The target is an RNA polymerase sigma-70 factor from Chitinophagaceae: MIDSQQIASLKTSVSRESDEVAYKQLFYYFHPLLRRFAFNLLGNTEVADEIVSDVLLKLWIMRGKMDLVQDLKLYLFKATKNACLNYLKSATHRNSQLTGQIGEEDAVHNFTESEYSCSEIQQIIADAVNQLPPKCQMVFRLIKEYGLSYAQVKEVLEISQNTIETHMKLALRKLKSAIDRYQNTQK

The starting design is a 94-residue minibinder: MKELAKEVIKYIEEERMEEAAAVLERLRGRISRHPFYKEVEEEAKELFAQLSVASVLYDIYVVAGDEKLANKYKQMMIKLAKKLYDIADFLESQ

Predicted structure:
Amino acid sequence: MIDSQQIASLKTSVSRESDEVAYKQLFYYFHPLLRRFAFNLLGNTEVADEIVSDVLLKLWIMRGKMDLVQDLKLYLFKATKNACLNYLKSATHRNSQLTGQIGEEDAVHNFTESEYSCSEIQQIIADAVNQLPPKCQMVFRLIKEYGLSYAQVKEVLEISQNTIETHMKLALRKLKSAIDRYQNTQK
Amino acid sequence: MKELAKEVIKYIEEERMEEAAAVLERLRGRISRHPFYKEVEEEAKELFAQLSVASVLYDIYVVAGDEKLANKYKQMMIKLAKKLYDIADFLESQ
């Protein structure tokens, strides 16, 4: 509900003036995005809410330094990813190899909620996205659903731009196949 | 808000899709904060959802090399953006 120019303006107001109204607008914008992202990683709504609330609270606490954060969206998605991965390591009691990445073994939990009165095509796309391989699905969602640039995804997932491009092409081809199958059954 | 909708249409026509998406985000923010948003809420949400779907379909057919279908979904995005212009016009008249 705010764009990147408005985000930069709100960030300055929060940083310079401790502007609670500006912070509330940032909170309303980022909270649902980060919550969906955290849920995709964790599969637990209550834990996702708790992690995202903590990330945003820490942002308010560090507000005097927010001007030093050049890309607030990137910062928040990276912080949320790291918090989710730390939770998963702790919850499983597994001896992690200290990877800060979403690996192939990291499950992407599907968000099945529909916000809109959507066409059958929208549902077919949503279902096809849910069927994508985990890394491919996460790359697609970060770009098309969460609005991150390729450069931002590179930093969040710590993968090369060529890898991102490969995942996006694969995702779009699989989505096309799902659409083609649907259209053939309508003949 | 009407000016933002005109910019979205212009960028889609020019196939400057990243710029169109950025302006569309600004337009969404302005519409959703309008005092009379509740009167257009369901229509606006549906238009933004349809734009998102059309954008994905456009990308699909660009990657597939199907210029005819890519153009079809570009024209659908323009049509939907014109409906957003009508919503912006309504809200600005309030």

The site is largely helical. From the binder's third helix, Val56, Leu57, Ile60 and Val63 cover a hydrophobic surface formed by target Ile125, Phe140, Leu172 and Leu175, while Ser55 and Asp59 engage target Lys144. From the second helix, Arg26 pairs with target Asp3.

All structures and binding effects here come from computation, not measurement. Each step modifies the working design, the best so far, and its substitutions are carried forward only if predicted binding improves.

## Step 1: V53T, I60L

Together, V53T and I60L probably mean a loss in predicted affinity. Binder Val53 originally meets target Gln122, and Ile60 lies against target Leu172, Leu175 and Lys176. The variant cannot be placed reliably, suggesting that at least one position is sensitive even to conservative changes.

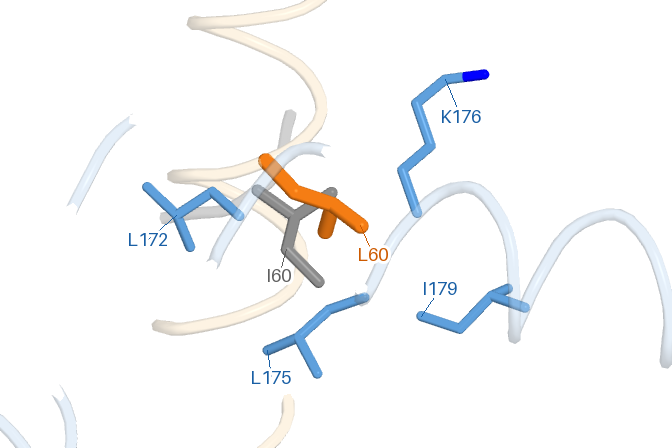
I60L, with the old side chain gray, the new one orange, and target Leu172, Leu175, Lys176 and Ile179 blue. In every panel, a dashed line is a polar contact in that particular model; a bond that most other predictions lack is treated as absent in the text.

## Step 2: E25S, R28K, L57V

The E25S, R28K and L57V substitutions reduce predicted affinity, leaving the binding mode uncertain. Of the original residues, only Leu57 has a firm contact, with target Ile125, which the shorter valine may struggle to reach.

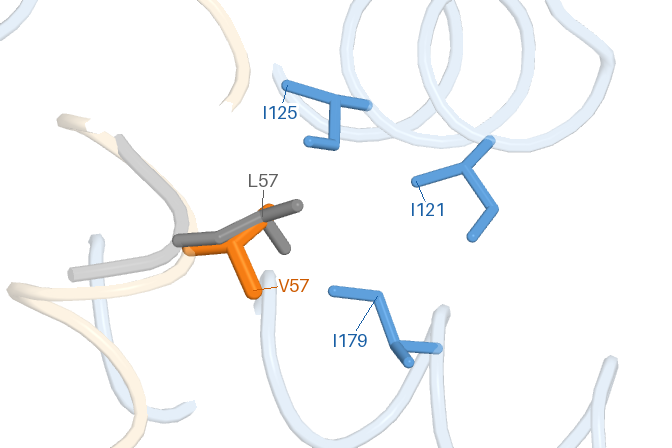
L57V beside target Ile121, Ile125 and Ile179.

## Step 3: E25W, D59W, I60F

Introducing E25W, D59W and I60F brings a decline in modelled binding. No dependable complex emerges. Tryptophan cannot reproduce Asp59's salt bridge to target Lys144, and aromatic rings at 59 and 60 may crowd target Leu172.

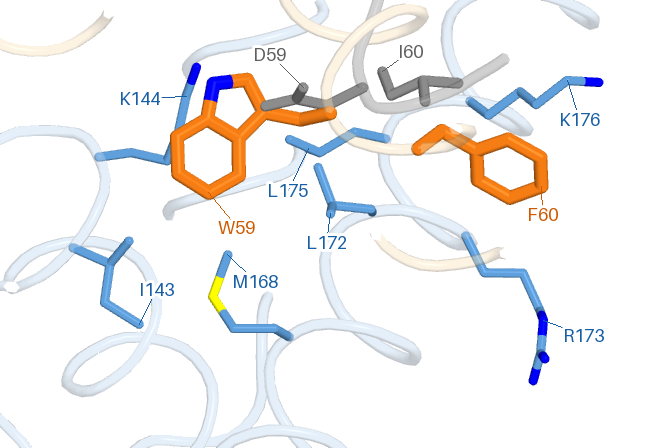
I60F and D59W near target Lys144, Leu172, Leu175 and Lys176.

## Step 4: A64Q

The A64Q variant looks, in prediction, like a far worse binder than the working design. Binder Ala64 rests against target Lys176, and this substitution alone leaves the complex unresolved. There is probably too little room for glutamine's longer, polar side chain.

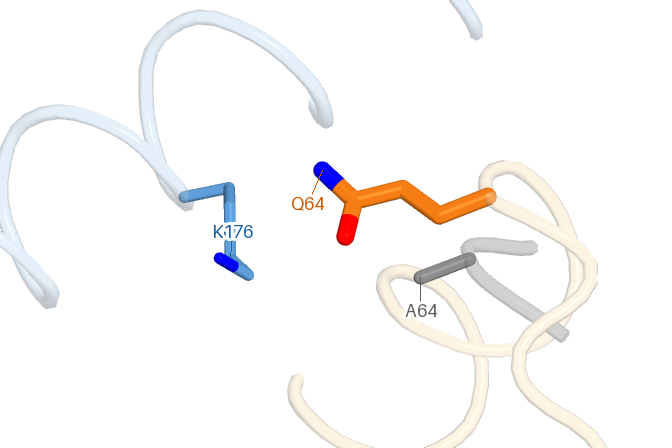
A64Q beside target Lys176.

## Step 5: E25V, K45E, I60E

Relative to the working design, E25V, K45E and I60E sharply lower computed affinity. Binder Lys45 previously leans on target Tyr116; the variant's contacts are uncertain. Burying a charge at 60 against the target's leucines is a plausible cost.

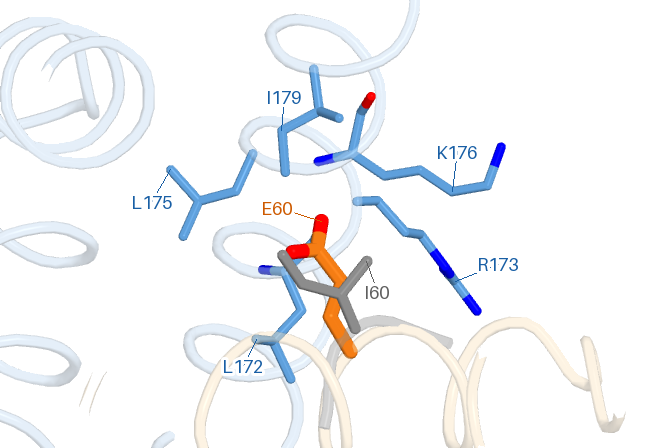
I60E, laid onto the earlier design's pose, near target Leu172, Leu175 and Lys176.

## Step 6: V53H, D59L

The likely result of V53H with D59L is a large loss in predicted affinity. No reliable arrangement is found. Histidine may fit poorly where valine meets target Gln122, and leucine offers no charge to target Lys144.

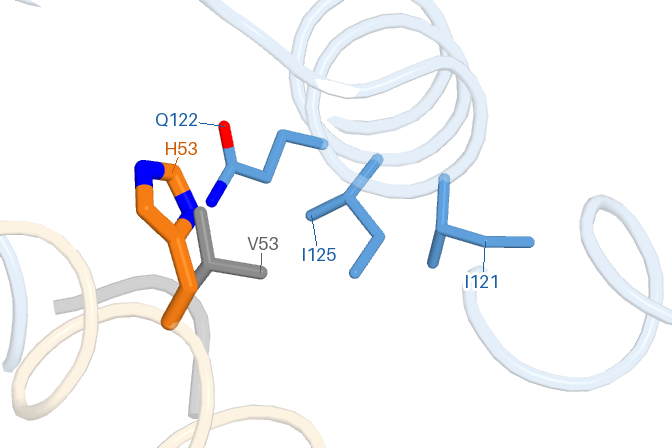
V53H beside target Ile121, Gln122 and Ile125.

## Step 7: R33M, A49F

The R33M and A49F substitutions are about neutral for predicted affinity. Binder residue 33 trades glancing contacts with target Met1 and Ile2 for packing against target Gln25. Phe49 keeps alanine's contact with target Tyr116 and adds Gln122, without evident benefit.

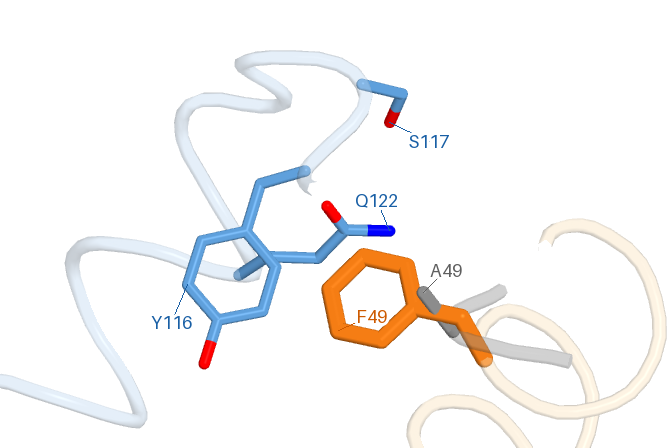
A49F beside target Tyr116, Ser117 and Gln122.

## Step 8: E25Q, R28I, D59I

Introducing E25Q, R28I and D59I gives a steep decline in modelled binding, with no settled placement. Binder Glu25 and Arg28 scarcely engage the target beforehand, so losing Asp59's salt bridge is the likeliest explanation.

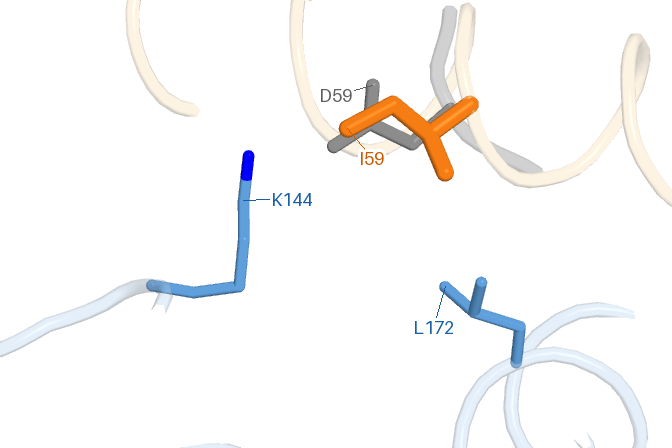
D59I near target Lys144 and Leu172.

## Step 9: A49I, D59Y

The variant with A49I and D59Y is predicted to bind far worse than the working design. Its contacts cannot be assigned. Binder position 49 accepts a bulky residue in step 7, which again points to the missing carboxylate opposite target Lys144.

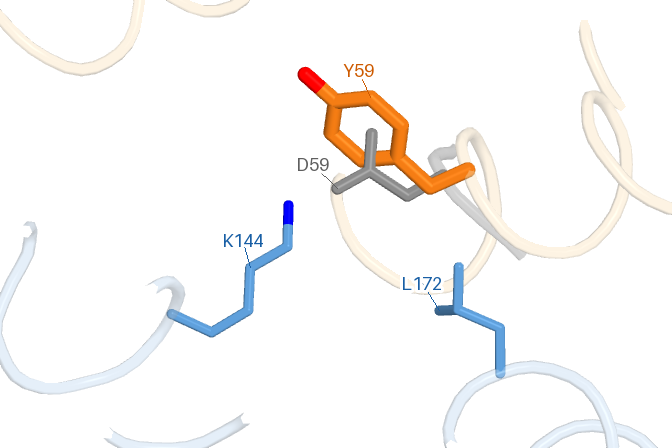
D59Y near target Lys144 and Leu172.

## Step 10: E25M, R26P, S55E

Against the working design, E25M, R26P and S55E keep computed affinity near baseline. Pro26 still contacts target Asp3 but loses the salt bridge, while Glu55 replaces serine's hydrogen bond to target Lys144 with a salt bridge. Met25 only grazes the target, and binder Arg33 gains a hydrogen bond to target Gln6. These changes may cancel.

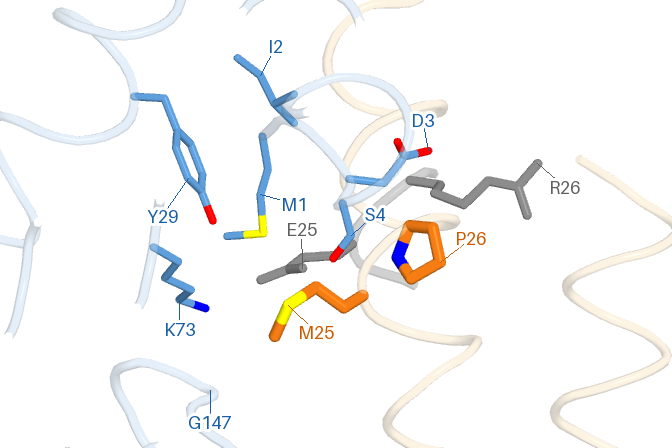
R26P and E25M near target Met1, Asp3, Lys73 and Gly147.

## Step 11: K45P

K45P probably makes no real difference to predicted affinity. Binder residues 45 and 49 both lose contact with target Tyr116, suggesting that this tyrosine contributes little.

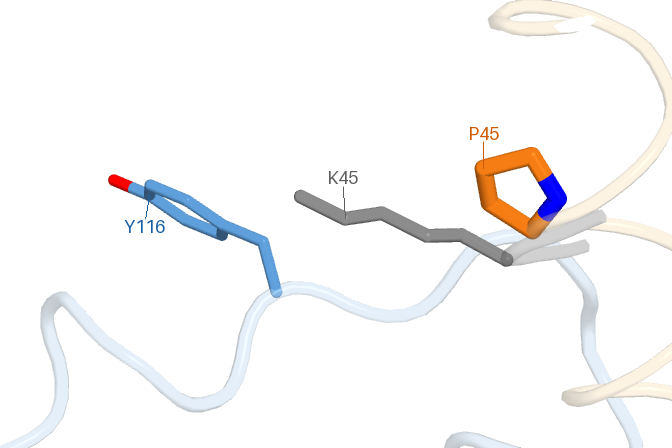
K45P beside target Tyr116.

## Step 12: F48Y, A49P, M77Q

The F48Y, A49P and M77Q substitutions enhance predicted affinity, and all three enter the working design. Binder residues 45 and 49 release target Tyr116, and Pro49 merely brushes target Gln122. Positions 48 and 77 have no steady target contact before or after, so the contacts do not explain the gain.

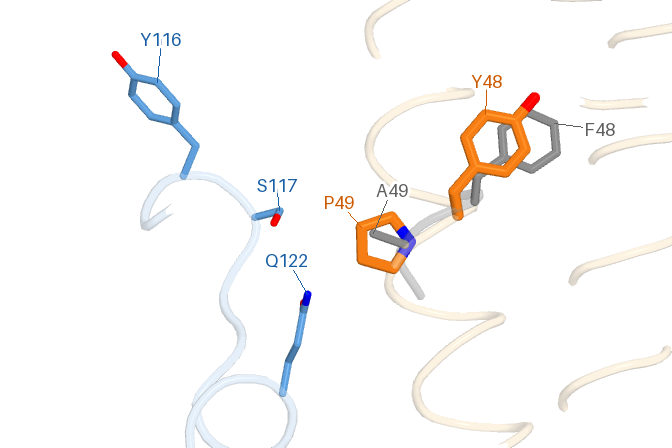
A49P and F48Y near target Tyr116, Ser117 and Gln122.

## Step 13: E18Q, S55N, V56T

Introducing E18Q, S55N and V56T produces no real shift in modelled binding. Binder residue 18 stays peripheral, and Asn55 preserves the hydrogen bond to target Lys144. Thr56, similar in shape to valine, retains target Ile125 but loses Phe140.

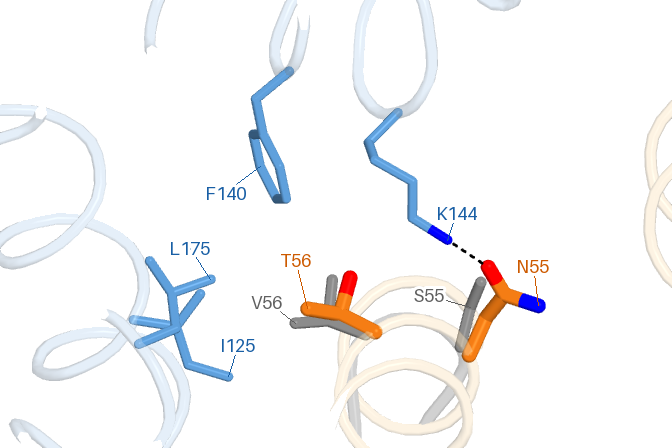
V56T and S55N near target Ile125, Phe140 and Lys144.

## Step 14: E18N, I60Q

The variant with E18N and I60Q looks far worse in predicted binding than the working design, and its orientation is uncertain. Binder Glu18 only skims target Tyr150 beforehand, so the likelier cause is a polar amide replacing Ile60 against the target's leucines.

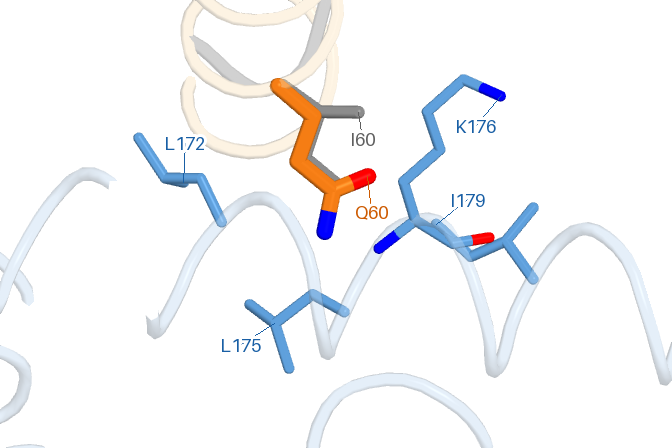
I60Q, laid onto the earlier design's pose, near target Leu172, Leu175 and Lys176.

## Step 15: G29D, A64G

With the working design as baseline, G29D and A64G greatly lower computed affinity. No trustworthy complex results. Gly64 lacks the methyl group that meets target Lys176 and may loosen the helix, while Asp29 adds bulk and charge near target Met1. Either could be responsible.

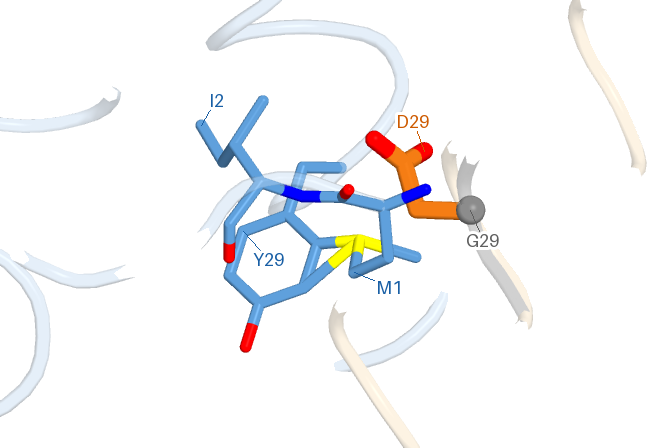
G29D, laid onto the earlier design's pose, near target Met1, Ile2 and Tyr29.

## Step 16: Q75N, F90K

Q75N with F90K probably yields a gain in predicted affinity, and both are kept. These positions lie in the binder's fourth helix, without steady target contact before or after, so the interface offers no explanation.

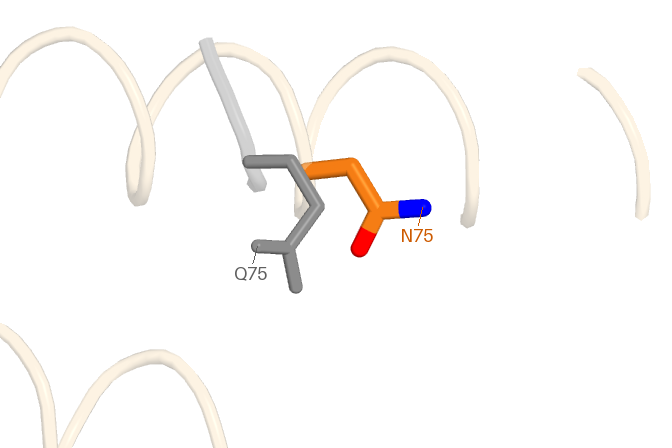
Q75N, with no target residue close enough to be drawn.

## Step 17: S52W

The S52W substitution enhances predicted affinity and is retained. Ser52, in the binder's third helix, has no steady partner. Tryptophan lies against target Ile125 and Phe140 and hydrogen bonds to the backbone of target Lys144. Its large ring and NH donor appear well suited to this hydrophobic patch with a polar edge. Binder Glu18 and Arg33 also gain packing against target Ser149 and Met1, respectively.

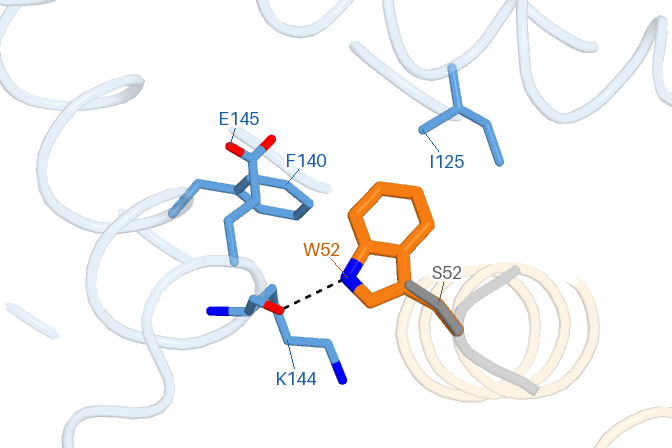
S52W among target Ile125, Phe140, Lys144 and Glu145.

## The resulting design

The best design carries F48Y, A49P, S52W, Q75N, M77Q and F90K: MKELAKEVIKYIEEERMEEAAAVLERLRGRISRHPFYKEVEEEAKELYPQLWVASVLYDIYVVAGDEKLANKYKNMQIKLAKKLYDIADKLESQ

It is predicted to bind far better than the starting design, with a confidently modelled interface.

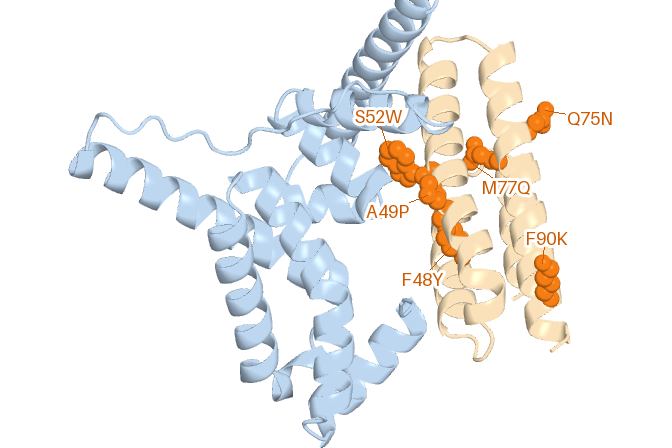
The final complex, with the target pale blue, the binder pale orange, and side chains that differ from the start as orange spheres.

The predictions favor an interface carried by the binder's third helix. Trp52 and Val56 cover target Ile125 and Phe140, Val53 meets target Gln122, and Ile60, Tyr61, Val63 and Ala64 line the target helix bearing Leu172 and Lys176. From the second helix, Glu18, Glu25 and Arg33 add polar contacts, including a salt bridge from Arg33 to target Asp3.

Single substitutions give the clearest evidence, favoring tryptophan over serine at binder position 52 and compact alanine over glutamine at 64. Combined substitutions suggest keeping isoleucine at 60, and facing target Lys144 with aspartate at 59 and a hydrogen-bond acceptor at 55. Contact with target Tyr116 appears dispensable.

The predictions disfavor hydrophobic or aromatic replacements for binder Asp59, polar or differently shaped residues at 60, and, more tentatively, threonine or histidine at 53, valine at 57 and glycine at 64. Each of these comes with other substitutions, so its individual cost remains an inference.